Interviewer: The starting design is a minibinder against COP9 signalosome complex subunit 7a.

The target's sequence is MSAEVKVTGQNQEQFLLLAKSAKGAALATLIHQVLEAPGVYVFGELLDMPNVRELAESDFASTFRLLTVFAYGTYADYLAEARNLPPLTDAQKNKLRHLSVVTLAAKVKCIPYAVLLEALALRNVRQLEDLVIEAVYADVLRGSLDQRNQRLEVDYSIGRDIQRQDLSAIAQTLQEWCVGCEVVLSGIEEQVSRANQHKEQQLGLKQQIESEVANLKKTIKVTTAAAAAATSQDPEQHLTELREPASGTNQRQPSKKASKGKGLRGSAKIWSKSN

The binder's sequence is QSIFKRIIKILERLLKKLKKIANALAAIGGSNGELLQLVQEHIEEIENFINKLKRNDDDDDDDDNYFVFQKLASLFQPLKKLHRIFKKFEKILQ

Computed backbone of the complex, before any changes:
């Protein structure tokens, strides 16, 4: 049985519970442990606790400022204030670099390596790629490294702490997503309508062919109307109901381009074909 | 009305739209299963998130709701991914 801890999100709740009863040096030590802890990437709730806020007025003010950088800032922000902040352990440095990638990913989908190297204060591409691979393994982001074009393409990243001024933008973004869902729903409904229209056209053509055959049978006794008489091919009795889709009757593969949309059961697959 | 209650209402509208999309995808059937499953997963995540926000609303402290909302803020990134998938799907439907 593995010794690994599987409750990364629940680590945050354990730290919050411990923090409620800690103060002074014990609380500062706990904060440094939180900043190392795997799976903990949001710190706003901890930052707003009364005993944590009291650190800002104490001998541990630098620890409070460090927690603030991890909540809202980047590795570059840490370096700009480094003489006034506690030194980072390697684990803390790695986490803040991951958080810095998340901040960049929120702004653009494709991030050039040069921007990442500068923002993360990394010396070479191998260090950058190793950091990104670790972030993917930690489920901090998902994406791909484009070594040819020297950029990171981000498909998903975790969220960071939200400040109160961000709430209006979040509401607007969610509203825009609601509108996008309406467009998607309308598109699905239109696809169904097209499929039904195609099915109706197929039925209409089949009925027209049956009518033409019947008319030709009435017309002349001696003359074998080539289309009607010669084409009493195996009708499969649904005849050529799907006049276009090589419906497998012995009908000529019409290779016709009449509305080829499929209205058949399970045939609304145009979307899935395009995936 | 607080910004949190406004956000809850918008999330409820989003949930309703997603449920309609899931029903439409299920009715079409076929190989839409991967997208349908993704949509259903996001419906569940949004429902859980809304329920947590509403459960804490009895405390009458907008700051408490803010921190519950912030604690779950990482769920917005899956919604962003779903939005990007829907924009691709929209182009395919055209």
């Amino acid at each position: 049985m593995s010794a690994e801890v599987k409750v990364t999100g629940q680590n945050q709740e354990q730290f919050l519970l411990l923090a409620k009863s800690a103060k002074g040096a014990a609380l500062a030590t706990l904060i440094h442990q939180v900043l190392e802890a795997p799976g903990v990437y949001v710190f706003g709730e901890l930052l707003d606790m009364p005993n944590v806020r009291e650190l800002a007025e104490s001998d541990f003010a630098s620890t409070f400022r460090l927690l603030t950088v991890f909540a809202y800032g980047t590795y570059a922000d840490y370096l700009a204030e480094a003489r006034n902040l506690p030194p980072l352990t390697d684990a803390q440095k790695n986490k803040l670099r991951h958080l810095s990638v998340v901040t960049l990913a929120a702004k653009v989908k494709c991030i050039p390596y040069a921007v990442l190297l500068e923002a993360l204060a990394l010396r070479n591409v191998r260090q950058l790629e190793d950091l990104v691979i670790e972030a993917v393994y930690a489920d901090v982001l998902r994406g791909s490294l484009d070594q040819r074009n020297q950029r990171l393409e981000v498909d998903y990243s975790i969220g960071r702490d939200i400040q109160r001024q961000d709430l209006s933008a979040i509401a607007q973004t969610l509203q825009e997503w609601c509108v996008g869902c309406e467009v998607v729903l309308s598109g699905i409904e239109e696809q169904v309508s097209r499929a039904n229209q195609h099915k109706e056209q197929q039925l209409g053509l089949k009925q027209q062919i049956e009518s033409e055959v019947a008319n030709l049978k009435k017309t002349i006794k001696v003359t074998t109307a080539a289309a009607a008489a010669a084409t009493s091919q195996d009708p499969e009795q649904h005849l050529t109901e799907l006049r276009e889709p090589a419906s497998g009757t012995n009908q000529r593969q019409p290779s016709k381009k009449a509305s080829k949309g499929k209205g058949l059961r399970g045939s609304a697959k145009i979307w899935s074909k395009s995936n | 009305q607080s910004i949190f209650k406004r956000i809850i209402k918008i999330l409820e509208r989003l949930l309703k739209k997603l449920k309609k999309i899931a029903n439409a995808l299920a009715a079409i059937g076929g190989s839409n299963g991967e997208l349908l499953q993704l949509v259903q997963e996001h419906i569940e995540e949004i429902e859980n998130f809304i329920n947590k926000l509403k459960r804490n609303d009895d405390d009458d402290d907008d700051d408490d709701n803010y921190f519950v909302f912030q604690k779950l803020a990482s769920l917005f990134q899956p919604l962003k991914k779903l939005h990007r998938i829907f924009k691709k799907f929209e182009k395919i439907l055209q």

How does it sit?

Designer: The complexes are models, so every structure and binding outcome here is computed rather than measured. The binder's first and third helices lie along a target helix running from about L167 to V192, making mostly hydrophobic contacts. The third also reaches a target strand and loop spanning V154 to I162.

Interviewer: The first round is L11Y/A73S/I92A. What do those binder residues touch?

Designer: L11 rests on target L174 and A73 on target I162, while I92 has no stable contact. The swaps are predicted to leave binding about the same, so we keep the starting design. Y11 still meets L174, and S73 adds a hydrogen bond to the target's R160 backbone without evident benefit.

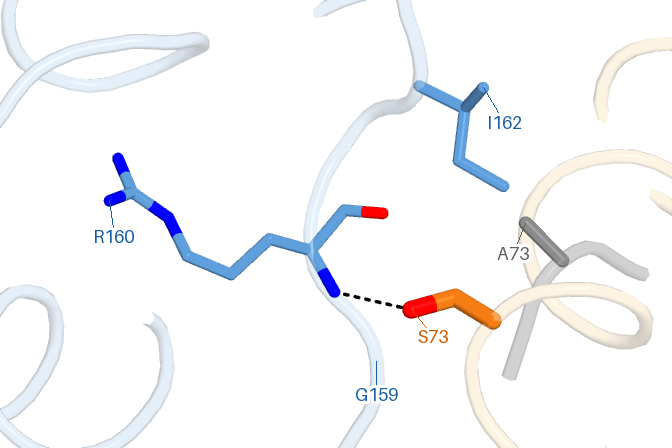
A73S beside target G159, R160 and I162, with the old side chain gray, the new one orange and target residues blue. The close-ups each come from a single predicted structure, whose polar contacts are dashed; a bond that most other predictions lack is treated as absent in the text.

Interviewer: What about L25V/Q70E?

Designer: L25 lies against target I188, and Q70 hydrogen-bonds to the target's I162 backbone. This pair is predicted to diminish binding and is dropped. The shorter V25 hardly reaches I188, and E70 trades the hydrogen bond for contact with target V42. An acid may also be unwelcome near target D161.

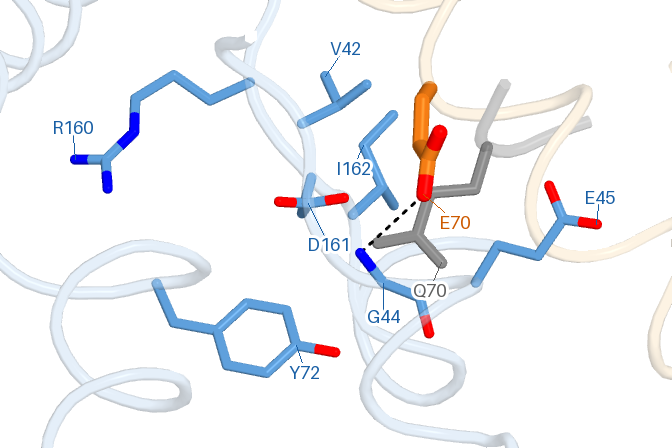
Q70E with target V42, R160, D161 and I162.

Interviewer: And Q77R/F86R?

Designer: Q77 lies along target Y156 to G159, and F86 covers target C181 and V184. Predicted binding holds roughly steady, and neither swap is kept. The binder shifts, R77 only grazes target A106, and R86 has no lasting partner. The contacts don't explain why those losses cost so little.

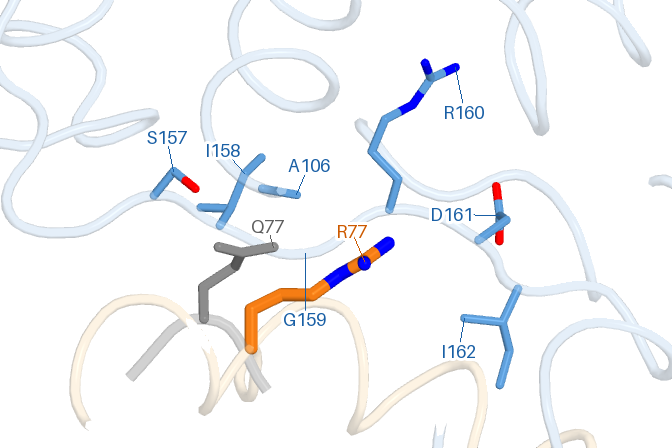
Q77R with target A106 and S157 through I162.

Interviewer: How does R84W/E90N fare?

Designer: R84 hydrogen-bonds to the backbone of target V154 and D155, close to the target's similarly charged K109. E90 touches target V183. Little change in binding is predicted, so the starting design stays. W84 leans on K109, and N90 meets target V184. Relief from repulsion may offset the lost hydrogen bonds.

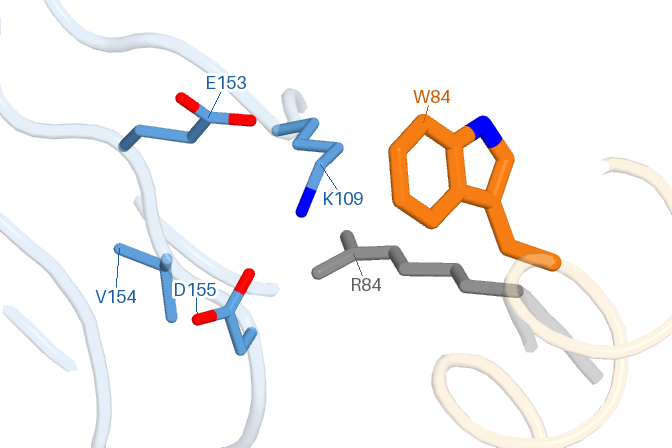
R84W with target K109, V154 and D155.

Interviewer: Next comes K17I/P78H/K80Q.

Designer: K17 touches target C181 and forms a salt bridge with target E182. P78 has no regular partner, and K80 rests on target W177. Together the swaps are predicted to boost binding, making this the current lead. I17 covers target C178, C181 and E182, while binder R13 takes over the salt bridge. Q80 keeps W177 and hydrogen-bonds to the target's A106 backbone. H78 makes no stable contact, though removing proline may steady the helix. Any of these could contribute.

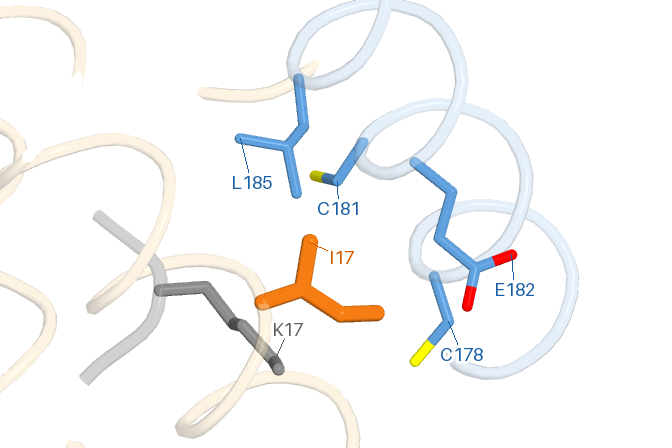
K17I with target C178, C181, E182 and L185.

Interviewer: What does N65D/K81S do to that lead?

Designer: N65 has no consistent target contact, and K81 now lies against target Y156. The pair is predicted to boost binding and becomes the current lead. D65 also lacks a partner, and S81 only brushes target D155 and Y156, so the contacts offer no clear explanation.

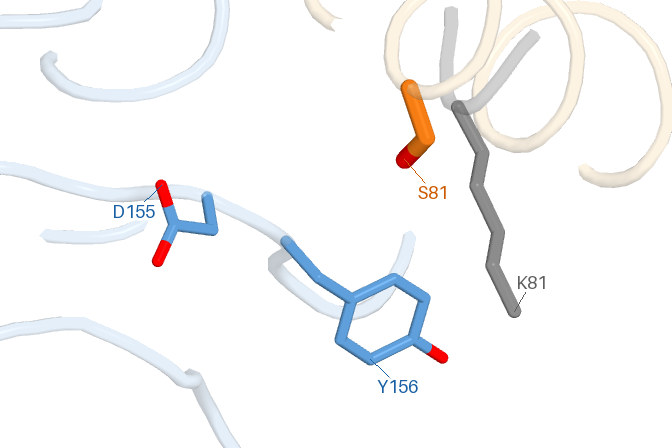
K81S beside target D155 and Y156.

Interviewer: What happens with I7M/A24N?

Designer: I7 sits on target L167 and A171, and A24 on target I188. Here the swaps are predicted to diminish binding, and the lead stands. M7 loses L167, and N24 puts a polar amide against I188. Binder L11 and I28 also lose contacts, suggesting a looser fit along the first helix.

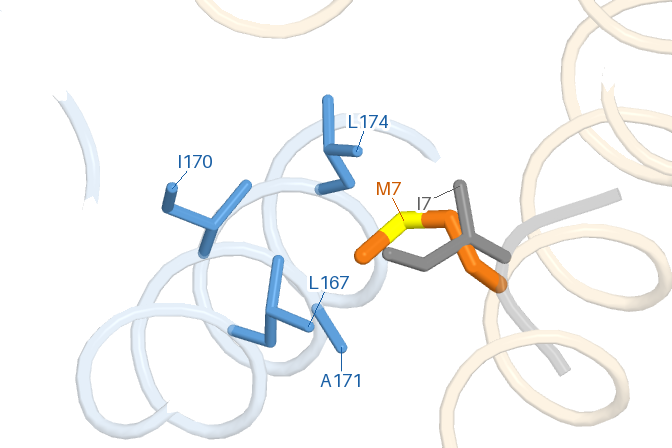
I7M with target L167, I170, A171 and L174.

Interviewer: Then H83Y/K87T?

Designer: H83 rests on target W177, while K87 has no stable contact. This combination is predicted to boost binding, giving a new current lead. Y83 spans target W177, G180 and C181. Glycine leaves room for a ring to lie close to the helix, which may explain the gain, although T87 could help without contacting the target.

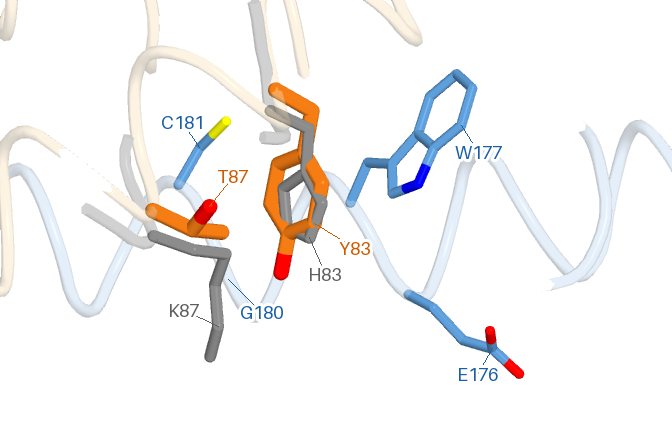
H83Y/K87T with target W177, G180 and C181.

Interviewer: Take me through R13K/F76M/Q80E.

Designer: R13 touches target C178 and pairs with target E182. F76 nestles among target I170, T173, L174 and W177, and Q80 has its bond to the target's A106 backbone. The set is predicted to diminish binding and isn't kept. K13 loses the salt bridge, and M76 keeps the same neighbors without the ring. E80 gains a salt bridge to target K109 but gives up A106, possibly a poor trade.

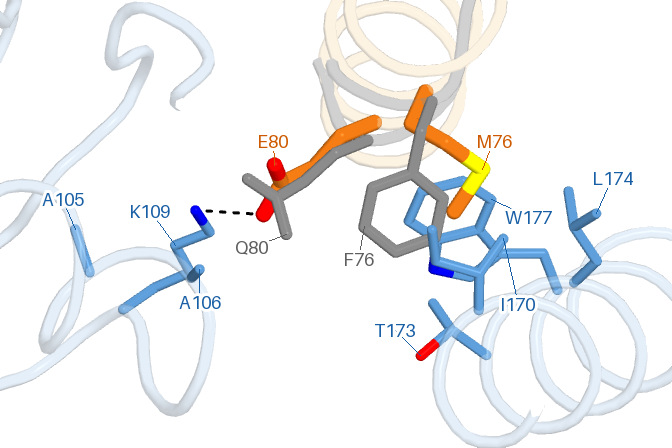
F76M/Q80E with target A106, K109, I170, T173, L174 and W177.

Interviewer: And R13M/I21W/Q80F?

Designer: R13 and Q80 start with those same contacts, and I21 sits on target C181 and L185. These swaps are predicted to diminish binding sharply, so the lead is unchanged. M13 cannot form the salt bridge. F80 meets target K109, V154, Y156 and W177 but loses A106. W21 scarcely touches L185, and binder L11, L14 and A24 lose contacts, so its bulk may pry the helices apart.

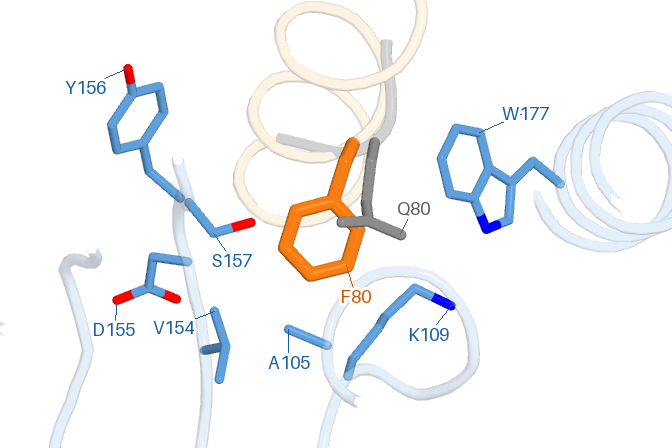
Q80F with target K109, V154, Y156 and W177.

Interviewer: What about L79W/Y83I?

Designer: Both old residues touch target W177, with Y83 also covering target G180 and C181. The pair is predicted to diminish binding greatly and is discarded. W79 and I83 still meet W177, but I83 reaches neither G180 nor C181, and the binder shifts. Crowding by tryptophan, loss of the tyrosine ring, or both could be responsible.

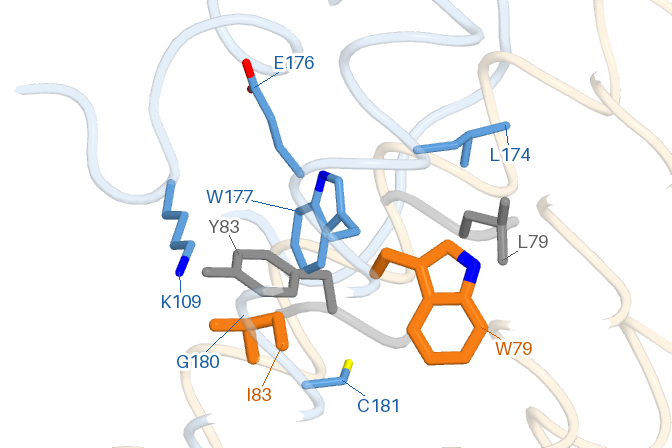
L79W/Y83I with target W177, G180 and C181.

Interviewer: How about A27E/I28L?

Designer: In the current lead both touch target V192, and I28 also meets target I188. Binding is predicted to stay much the same, and so the lead stays too. E27 keeps V192, while L28 lies on target Q191 and V192. This edge of the interface seems tolerant.

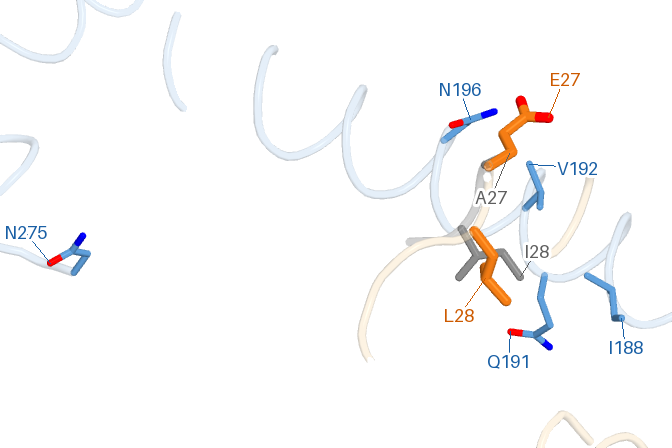
A27E/I28L with target I188, Q191 and V192.

Interviewer: And I17L/A73S?

Designer: I17 covers target C178, C181 and E182, and A73 touches target I162. No appreciable change in binding is predicted, and neither is adopted. L17 covers the same patch, suggesting either hydrophobic side chain serves. S73 again bonds to the target's R160 backbone without a clear gain.

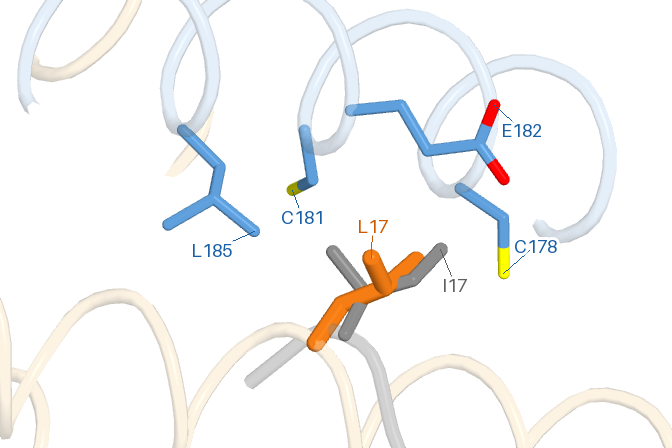
I17L with target C178, C181 and E182.

Interviewer: What of Q40K/Q70R/Q77M?

Designer: Q40, in the binder's second helix, has no steady partner, and by now neither does Q70. Q77 bonds to the target's S157 backbone and touches its I158 and G159. The trio is predicted to boost binding and becomes the current lead. R70 touches target V42, bonds to the backbone of target G159 and R160, and forms a salt bridge with target D161. M77 lies on target A106, S157 and G159, while K40 finds no partner. A preference for positive charge at binder position 70 would fit the earlier glutamate result, but neither swap appears alone.

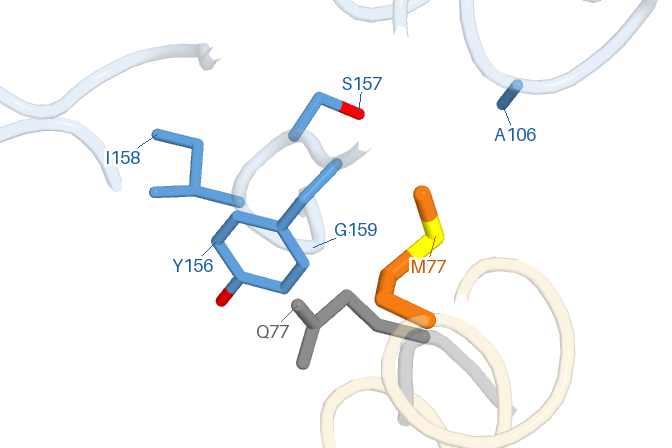
Q77M with target A106, S157 and G159.

Interviewer: Next is I3R/A73Y/S81N.

Designer: I3 rests on target L167 and A73 on target I162. S81 now bonds to the target's D155 backbone and touches its Y156. This set is predicted to diminish binding severely, so it is dropped. R3 nearly loses L167, and N81 turns to target K109. Y73 reaches across to target V102 and A106, while binder R70 loses its bonds to the target backbone. A ring may crowd a site that accommodates alanine or serine.

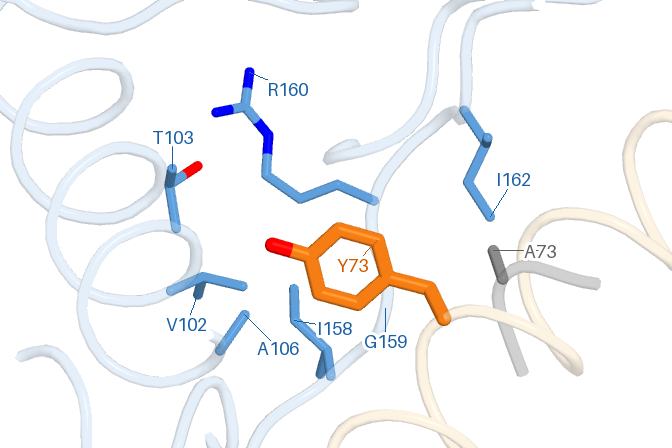
A73Y with target V102, A106, G159, R160 and I162.

Interviewer: And L18M/F69R/L93P?

Designer: L18 grazes target C181, F69 lies on target I162, Q163, R164 and L167, and L93 meets target G187, I188 and Q191. Predicted binding is essentially unchanged, and the lead stands. M18 and P93 have no stable contacts. R69 bonds to the I162 backbone but sits near the positive R164. The contacts leave this tolerance unexplained.

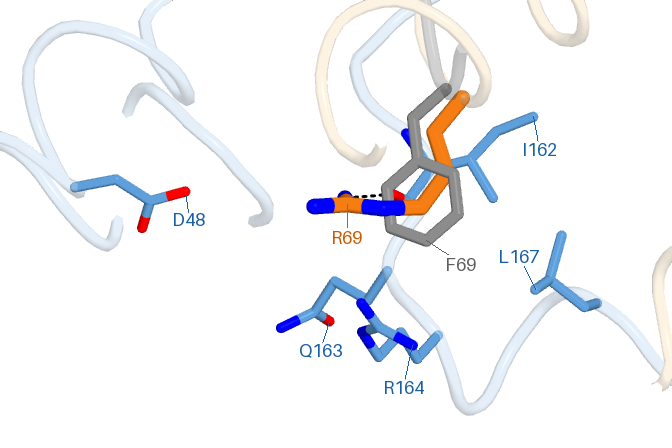
F69R with target I162, R164 and L167.

Interviewer: What does R13M/K20H do?

Designer: R13 touches target C178 and pairs with target E182, and K20 rests on target L185. The swaps are predicted to make little difference to binding and aren't kept. M13 retains C178, and H20 retains L185. The salt bridge therefore looks dispensable, which points toward the other swaps in the earlier losses involving R13.

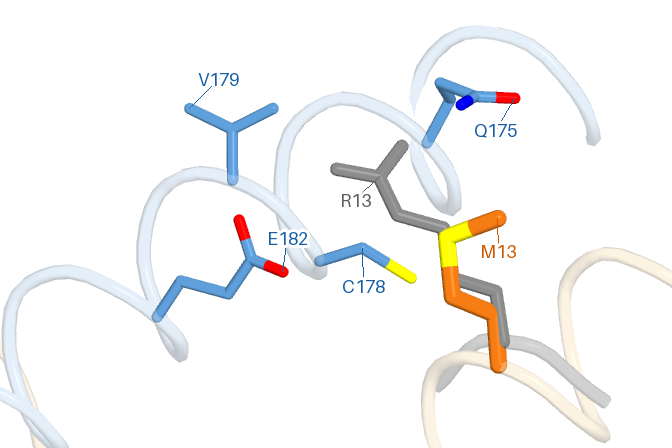
R13M with target C178 and E182.

Interviewer: Which design comes out best overall?

Designer: The current lead, carrying K17I/Q40K/N65D/Q70R/Q77M/P78H/K80Q/K81S/H83Y/K87T. Relative to the start, it is predicted to boost binding greatly, and its modeled interface is confident.

Its sequence is QSIFKRIIKILERLLKILKKIANALAAIGGSNGELLQLVKEHIEEIENFINKLKRNDDDDDDDDDYFVFRKLASLFMHLQSLYRIFTKFEKILQ

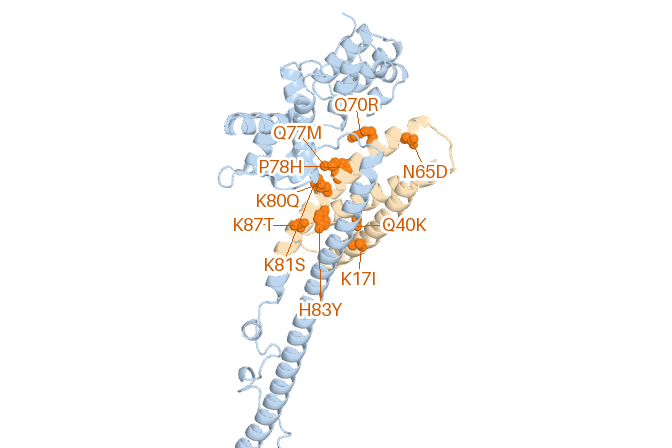
The final complex, with the target pale blue, the binder pale orange and side chains that differ from the start as orange spheres.

Interviewer: So what does this target want from a binder?

Designer: The predictions favor hydrophobic cover along its long helix, from binder I3, I7, I10, L11, L14, I21, A24 and L25, with isoleucine or leucine at 17. Around target W177, they favor binder F76, L79 and Y83, with a polar Q80 reaching the target's A106 backbone. At the target's strand and loop, they favor binder R70 facing target D161, methionine at 77, and small residues at 73 and 81. Binder positions 13, 20, 27, 28, 69 and 93 look more forgiving.

They argue against large rings at binder positions 21, 73, 79 and 80, acids at 70 and 80, polar residues at 3 and 24, and smaller side chains at 25 and 83. Because the swaps come in groups, each of these preferences remains an inference.